User: The target is a nuclear transport factor 2 family protein from Georgenia: MSATDPAAVVAAYYTALRAGDVESWLAVFSPHAEVTNPAGTPPVSGPVALRELWEELTCPFRGLDVTEDLVRLTAAGAAVKWTVRGVPWAGEPVSAEGIDVFETDGAGRIITLSSYWDPSHVRDQLCRCPSSTPDGA

The starting minibinder is: SEYLEELAKEIRKEAKPYPKNGEEEEIIEEAIEAFLERGIFAFMKKVTKRFLALGSEESLIAFIEAFQRAVREVNQ

A model of the two together, with the target as the first chain:
């Protein structure tokens, strides 16, 4: 069994986000991958839950322009500092930044992903709401 | 919460002129329920998926703008 370079799958993750291509995005994950977005919340796993996460992240926008500002790789995965700009269906462009931490398996797929960012600022920009969480758990 | 209920009431008020038919009215109510239960990302997912499936980008934009106006009114 040869190890696959994590750089390729991590690049594919961001390429799929920029392209709006959910099938390519889903393909980067191991079937049992655990994804935490934001970090500290319960993980999601499996293609149904991951598709719903994709929709929550992308449906507010006509498109997302994500930039990998800094990428640091190991044999086991990557840490990526990113910036994203989204053009919503109505209103001004929205921006956010954060850090993604990836672990990859020997087949070159993502087995864990934790995204460190504060979605409340995006929430506020999308709806022009006060900076408070409208929902419970 | 009382804030969320007041906001939902204002959203309904601001959106009232825009649904073209009963189906769009139903989408608006489902989106408000999604907002109350799960917040702004669930709201946005519901409105974008449902209105774009109908080919009603104009209605989507009008409703999001009505939502944004409702937020401003409640916060004043």
């Amino acid at each position: 069994m040869s190890a696959t370079d994590p750089a390729a799958v991590v690049a594919a993750y961001y390429t799929a986000l920029r392209a709006g291509d959910v099938e390519s995005w889903l393909a980067v994950f191991s079937p049992h991958a655990e994804v935490t977005n934001p970090a500290g919340t319960p993980p999601v796993s499996g293609p149904v839950a991951l598709r719903e996460l994709w929709e929550e992240l992308t449906c507010p926008f006509r498109g997302l322009d994500v930039t990998e500002d800094l990428v640091r790789l190991t044999a086991a995965g990557a840490a990526v500092k990113w910036t994203v700009r989204g053009v919503p269906w109505a209103g001004e462009p929205v921006s956010a930044e954060g850090i993604d931490v990836f672990e990859t398996d020997g087949a070159g797929r993502i087995i864990t992903l934790s995204s460190y960012w504060d979605p409340s600022h995006v929430r506020d920009q999308l709806c022009r709401c006060p900076s408070s969480t409208p929902d419970g758990a | 919460s009382e804030y969320l209920e007041e906001l939902a009431k204002e959203i309904r008020k601001e959106a009232k002129p825009y649904p073209k038919n009963g189906e769009e009215e139903e989408i608006i109510e489902e989106a408000i329920e999604a907002f109350l239960e799960r917040g702004i990302f669930a709201f946005m997912k519901k409105v974008t998926k449902r209105f774009l499936a109908l080919g009603s980008e104009e209605s989507l934009i009008a409703f999001i703008e009505a939502f944004q106006r409702a937020v401003r009114e409640v916060n004043q």

All structures and binding changes here are predictions, not measurements.

Would p.Leu52Arg + p.Ile61Leu tighten or loosen the grip? Binder Leu52 rests on target Trp89, which Ile61 only grazes.

Expert: Loosen it greatly, by prediction. No reliable pose emerges to explain why, and the starting design remains the incumbent.

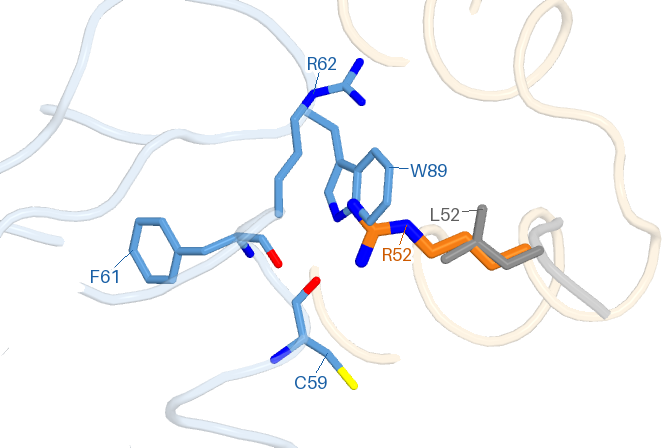
p.Leu52Arg overlaid on the earlier pose near target Cys59, Arg62 and Trp89 (old side chain gray, new orange, target blue). Only one of the repeated predictions is pictured each time, with dashes for its possible hydrogen bonds; some don't hold up in repeat predictions, and the text doesn't count them.

User: What is the impact of p.Leu4Lys + p.Phe67Met? Binder Leu4 touches target Pro134, and Phe67 target Cys127.

Expert: Predicted binding is about the same, so the incumbent stays. Lys4 meets target Ala137 and Met67 has no steady partner, suggesting neither old contact is essential.

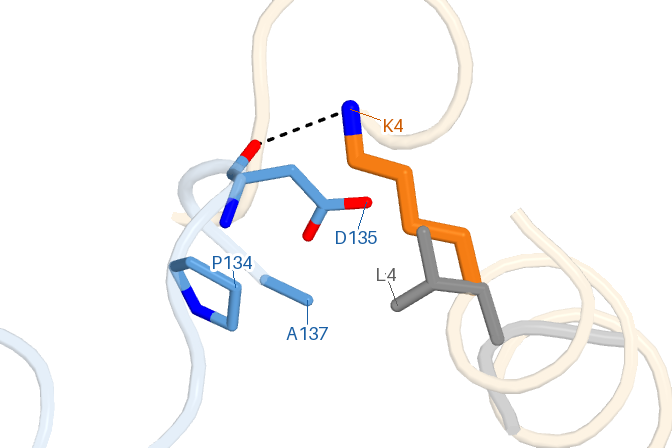
p.Leu4Lys near target Pro134, Asp135 and Ala137.

User: Does p.Arg38Tyr + p.Thr48Asn make the binder stick better? Arg38 brushes target Asp135, while Thr48 touches target Cys59 and Trp89, hydrogen-bonding to the cysteine's backbone.

Expert: No, predicted binding worsens, and the pose is uncertain. The more polar asparagine may suit that nonpolar patch poorly, though Tyr38 could be responsible.

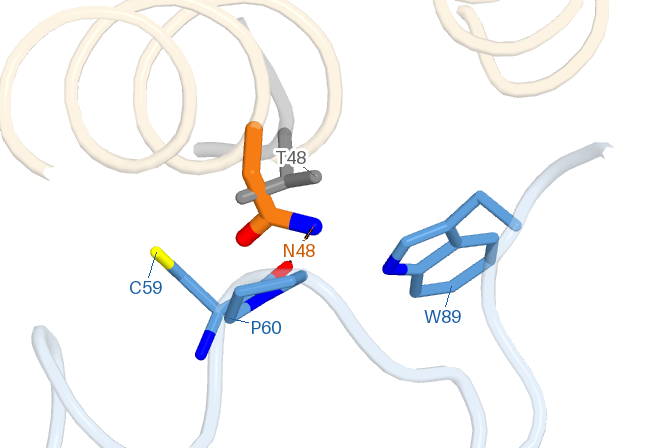
p.Thr48Asn near target Cys59, Pro60 and Trp89.

User: Before I order p.Lys45Ala + p.Leu52Arg, does it hurt binding? Lys45 lies against target Glu55, and Leu52 against target Trp89.

Expert: No, it is predicted to help, and becomes the incumbent. Ala45 meets target Glu55, Glu56 and Cys59, while Arg52 keeps the tryptophan contact. Small alanine may let the third helix sit closer, although its effect is not isolated.

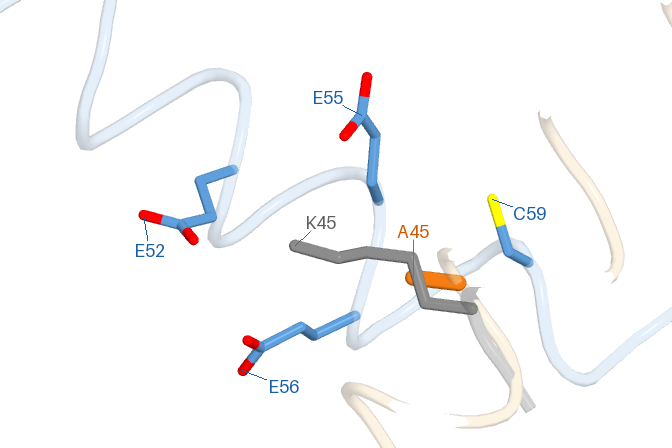
p.Lys45Ala near target Glu55, Glu56 and Cys59.

User: What happens with p.Ile64Ala + p.Glu65Asp, in the fourth helix? Ile64 leans on target Trp89, and Glu65 skims target Ala90.

Expert: Predicted binding falls sharply. Both replacements hardly reach the target, and binder Ile40 and Phe41 lose contacts too. Shorter side chains may unsettle the wider interface.

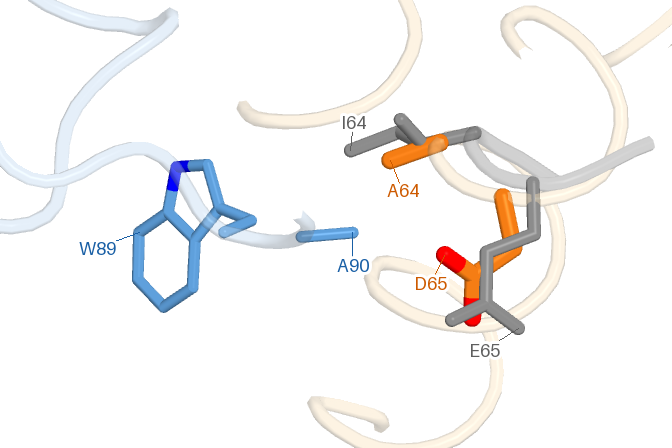
p.Ile64Ala + p.Glu65Asp near target Trp89 and Ala90.

User: Would p.Lys49Arg + p.Arg52His tighten or loosen the grip? Lys49 forms a salt bridge with target Glu55, and Arg52 touches target Trp89.

Expert: Loosen it, as modelled. Both interactions survive, though binder Gln68 leaves target Arg128. The contacts offer little explanation.

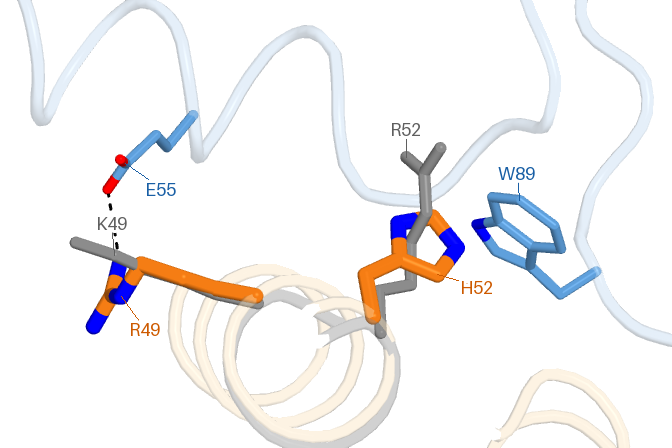
p.Lys49Arg + p.Arg52His near target Glu55 and Trp89.

User: Identify the impact of p.Met44Tyr + p.Leu60Tyr. Met44 sits on target Pro60, and Leu60 on target Trp89.

Expert: Computed binding strength decreases. Tyr44 adds target Leu126 and Tyr60 hydrogen-bonds to the tryptophan, but binder Phe41 loses target Arg123 and Leu126. The bulky rings may displace existing packing.

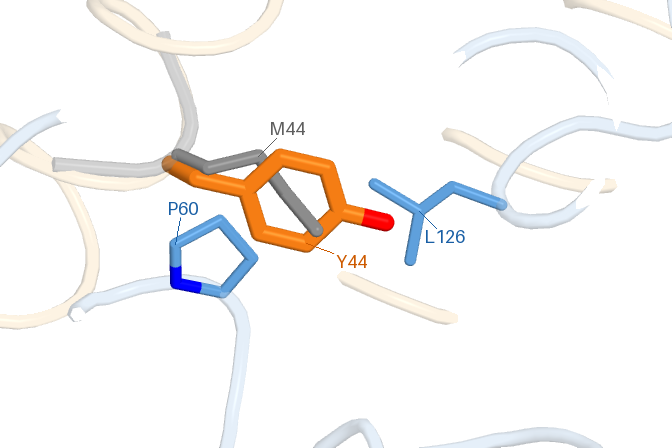
p.Met44Tyr near target Pro60 and Leu126.

User: Does p.Ile40Met + p.Phe67Met make it stick better? Both old residues touch target Cys127, and Ile40 also meets target Arg123.

Expert: Yes, predicted binding improves greatly, making this the incumbent. Met40 keeps both partners and adds target Leu126, while Met67 only grazes the cysteine. Flexible, unbranched Met40 plausibly fits this target helix better, though both substitutions may contribute.

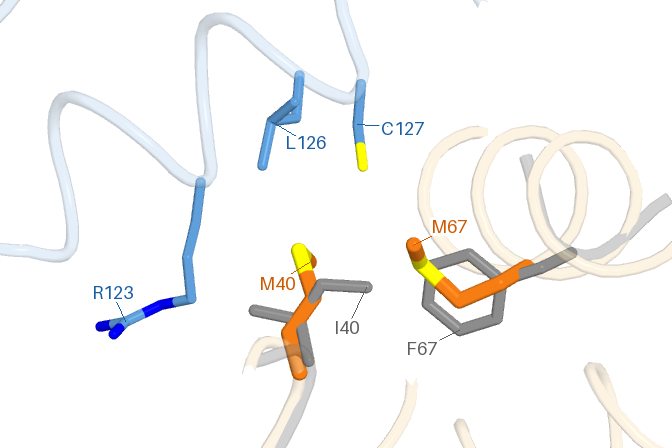
p.Ile40Met + p.Phe67Met near target Arg123, Leu126 and Cys127.

User: Does p.Met40Ile + p.Arg72His hurt? Met40 spans target Arg123, Leu126 and Cys127. Binder Arg72 touches target Cys127 and Cys129, and hydrogen-bonds to the backbone of target Cys127 and Arg128.

Expert: Yes, predicted binding suffers. Ile40 keeps only target Arg123, and His72 trades its predecessor's interactions for target Pro130. Isoleucine's shorter reach may be the cost, but this round cannot separate the two.

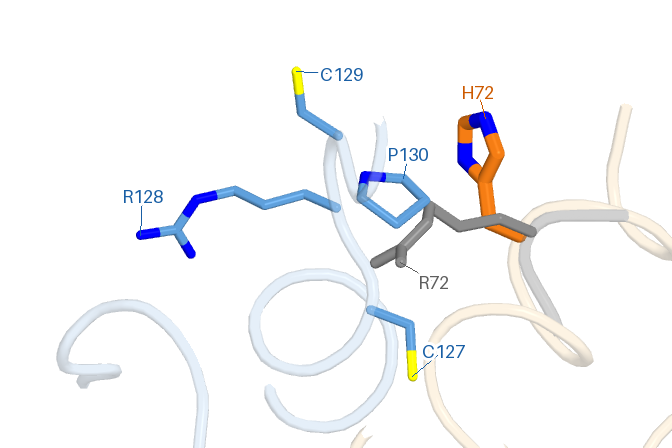
p.Arg72His near target Cys127, Arg128, Cys129 and Pro130.

User: What happens with p.Phe41Leu + p.Ile64Val? Phe41 nestles among target Glu56, Pro119, Val122, Arg123 and Leu126, while Ile64 now just brushes target Ala90.

Expert: Binding is expected to drop steeply. Val64 rests on target Ala90, but Leu41 contacts only target Pro60. Leucine probably cannot fill the space the aromatic ring occupies.

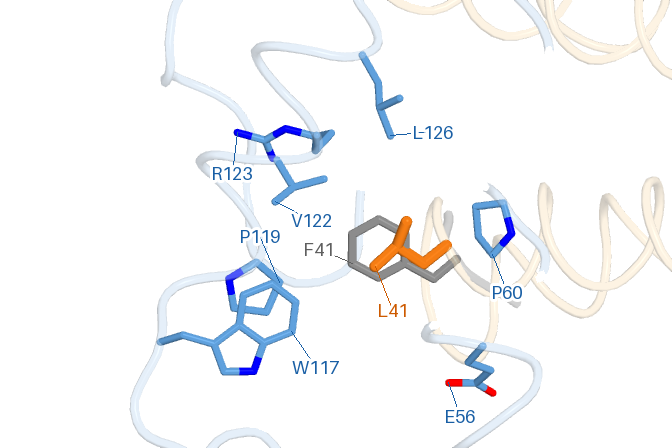
p.Phe41Leu near target Pro60, Val122, Arg123 and Leu126.

User: Would p.Tyr18Glu + p.Lys20Pro tighten or loosen the grip? Neither binder loop residue touches the target steadily.

Expert: Loosen it considerably, the predictions say. Neither replacement gains a steady contact, while binder Met44 and Arg72 lose some packing. An altered loop might disturb the binder's fold.

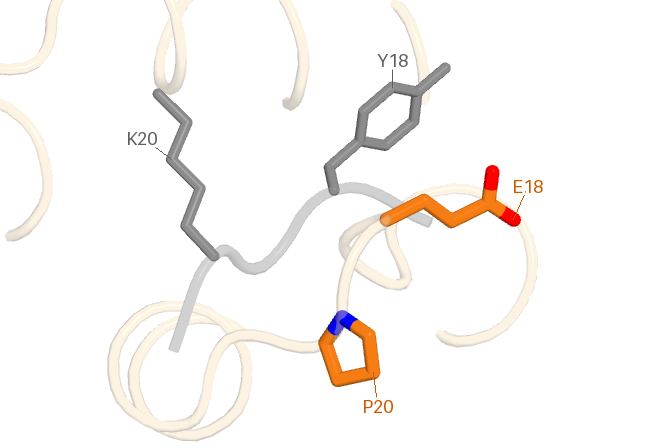
p.Tyr18Glu + p.Lys20Pro, with the old binder overlaid on the new pose and no target residue nearby.

User: What is the impact of p.Met40Ile + p.Met44Leu? Met40 covers target Arg123, Leu126 and Cys127, and Met44 target Pro60 and Leu126.

Expert: Modelled binding strength decreases. Ile40 retains only target Arg123, and Leu44 only target Pro60. These branched side chains seem too short to reach target Leu126.

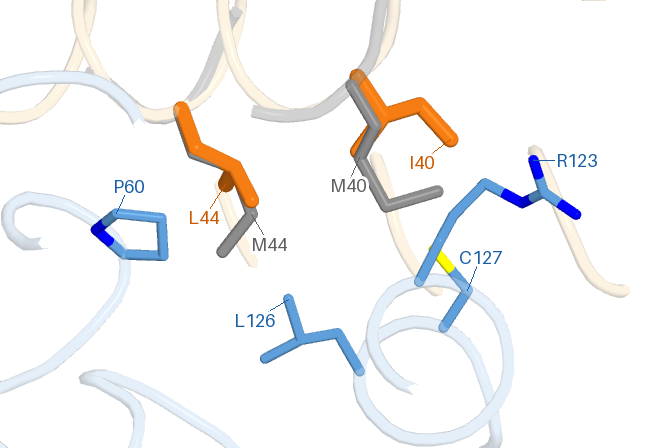
p.Met40Ile + p.Met44Leu near target Pro60, Arg123, Leu126 and Cys127.

User: Does p.Arg38Lys + p.Ile61Trp make it stick better? In the incumbent, Arg38 forms a salt bridge with target Glu56, and Ile61 touches target Trp89.

Expert: No, predicted binding is much worse, with no dependable pose. Tryptophan may crowd the site, or lysine may bridge less well.

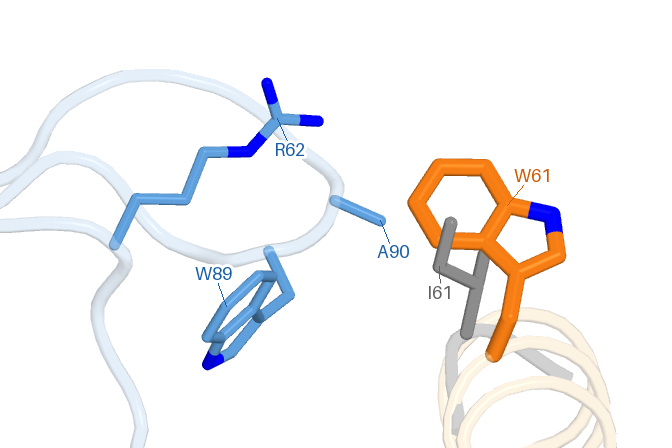
p.Ile61Trp near target Arg62, Trp89 and Ala90.

User: Before I order p.Ala45Pro + p.Val71Thr, does it hurt? Ala45 abuts target Glu55 and Glu56, and Val71 target Cys127.

Expert: Yes, computed binding suffers badly, and the binder cannot be placed reliably. Proline probably disrupts the third helix, and threonine adds polarity to a nonpolar contact.

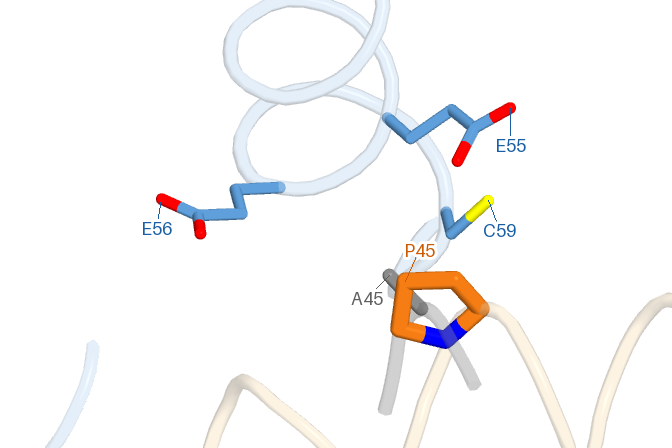
p.Ala45Pro near target Glu55, Glu56 and Cys59.

User: What happens with p.Phe41Ile + p.Arg52Asn? Phe41 lies between target Glu56 and the helix bearing Arg123, while binder Arg52 rests on target Trp89.

Expert: Predicted binding plunges. No trustworthy pose emerges, but smaller side chains could leave both patches poorly covered.

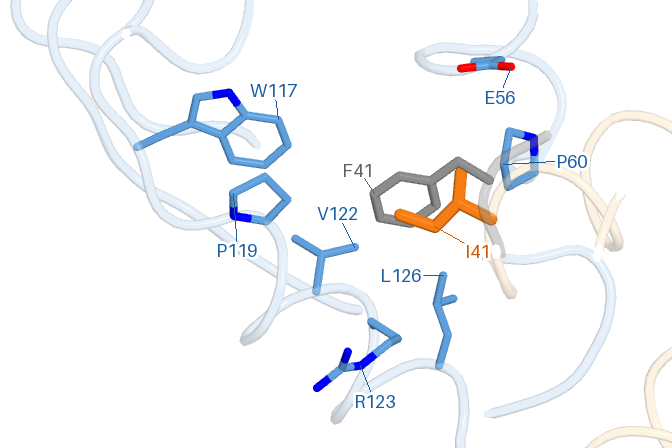
p.Phe41Ile near target Glu56, Val122, Arg123 and Leu126.

User: Would p.Thr48Ala + p.Arg72His tighten or loosen the grip? Thr48 hydrogen-bonds to the target backbone at Cys59, and Arg72 does so at Cys127 and Arg128.

Expert: Tighten it, by prediction, giving a new incumbent. Those bonds vanish, but Ala48 still touches target Cys59 and Trp89, and His72 target Cys129. Helix-favoring alanine may suit this nonpolar patch. His72 also appears in a losing round beside Ile40, so its own effect is unclear.

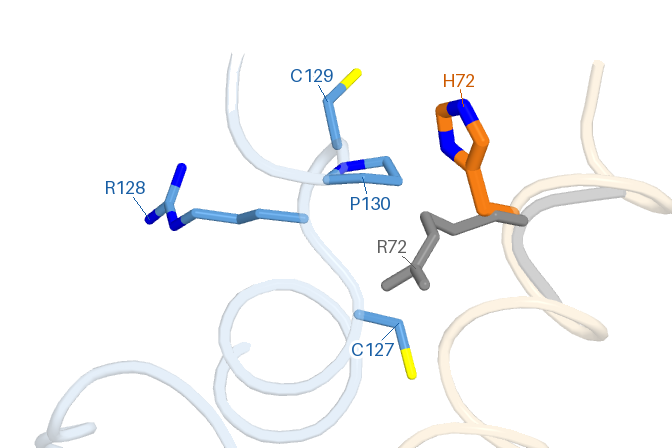
p.Arg72His near target Cys127, Arg128, Cys129 and Pro130.

User: Identify the impact of p.Leu60Tyr + p.Ile64Met. Leu60 contacts target Trp89, and Ile64 target Ala90.

Expert: Predicted binding strength decreases greatly. Tyr60 stays on the tryptophan and binder Arg52 gains a hydrogen bond to the target backbone, but Met64 has no steady partner, and binder Phe41 and Ala48 lose contacts. Tyrosine's bulk may again be shifting the binder.

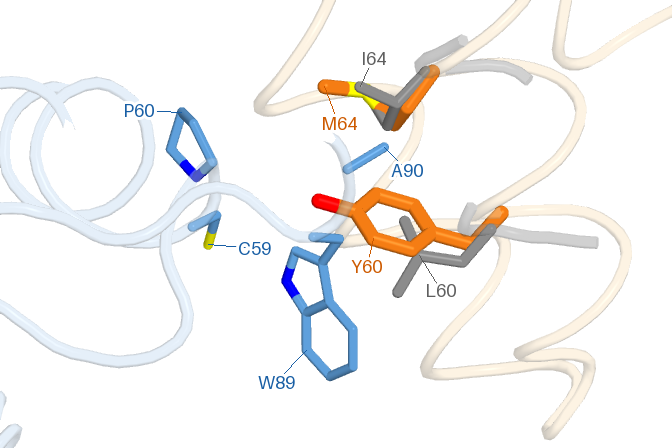
p.Leu60Tyr + p.Ile64Met near target Cys59, Pro60, Trp89 and Ala90.

User: Does p.Ala42Val + p.Met44Leu make it stick better? Ala42 meets target Glu56, and Met44 target Pro60 and Leu126.

Expert: No, modelled binding is far worse. Val42 keeps its partner, but Leu44 again misses target Leu126, and binder Ala48 leaves target Trp89. Lost reach and valine's poorer fit in helices may both matter.

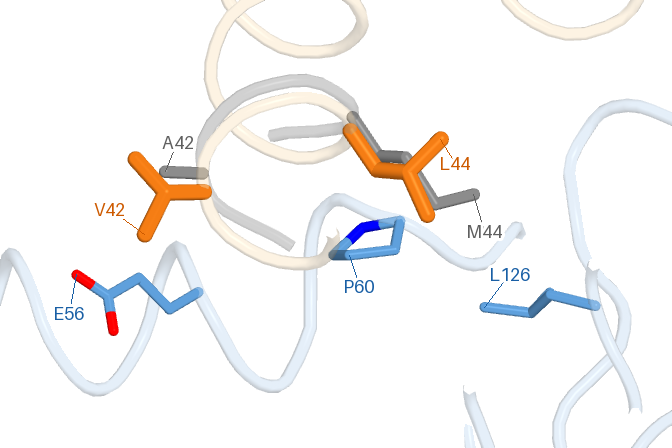
p.Ala42Val + p.Met44Leu near target Glu56, Pro60 and Leu126.

User: Which design is best overall?

Expert: The incumbent carrying p.Ile40Met + p.Lys45Ala + p.Thr48Ala + p.Leu52Arg + p.Phe67Met + p.Arg72His, predicted to bind far better than the start: SEYLEELAKEIRKEAKPYPKNGEEEEIIEEAIEAFLERGMFAFMAKVAKRFRALGSEESLIAFIEAMQRAVHEVNQ

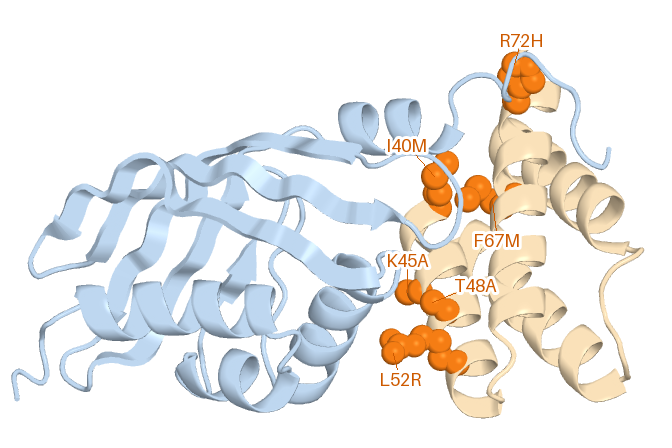
The final complex, with target pale blue, binder pale orange and changed side chains as orange spheres.

User: What does this target want from a binder?

Expert: The predictions favor nonpolar packing from the binder's third and fourth helices. That means long, flexible methionines at 40 and 44 and aromatic Phe41 around target Leu126, with small alanines at 45 and 48 near target Cys59 and Pro60. Binder Arg52, Leu60 and Ile64 cover target Trp89 and Ala90.

Complementary charges surround this packing: binder Arg38 pairs with target Glu52 and Glu56, binder Lys49 with target Glu55, and binder Glu57 with target Arg62. Binder Gln68 hydrogen-bonds to the target backbone.

The predictions disfavor shrinking Phe41, branching at 40, 42 or 44, tyrosine at 60, replacing Ile61 or Ile64, and proline at 20 or 45. Since every round pairs substitutions, these single-position lessons remain inferences.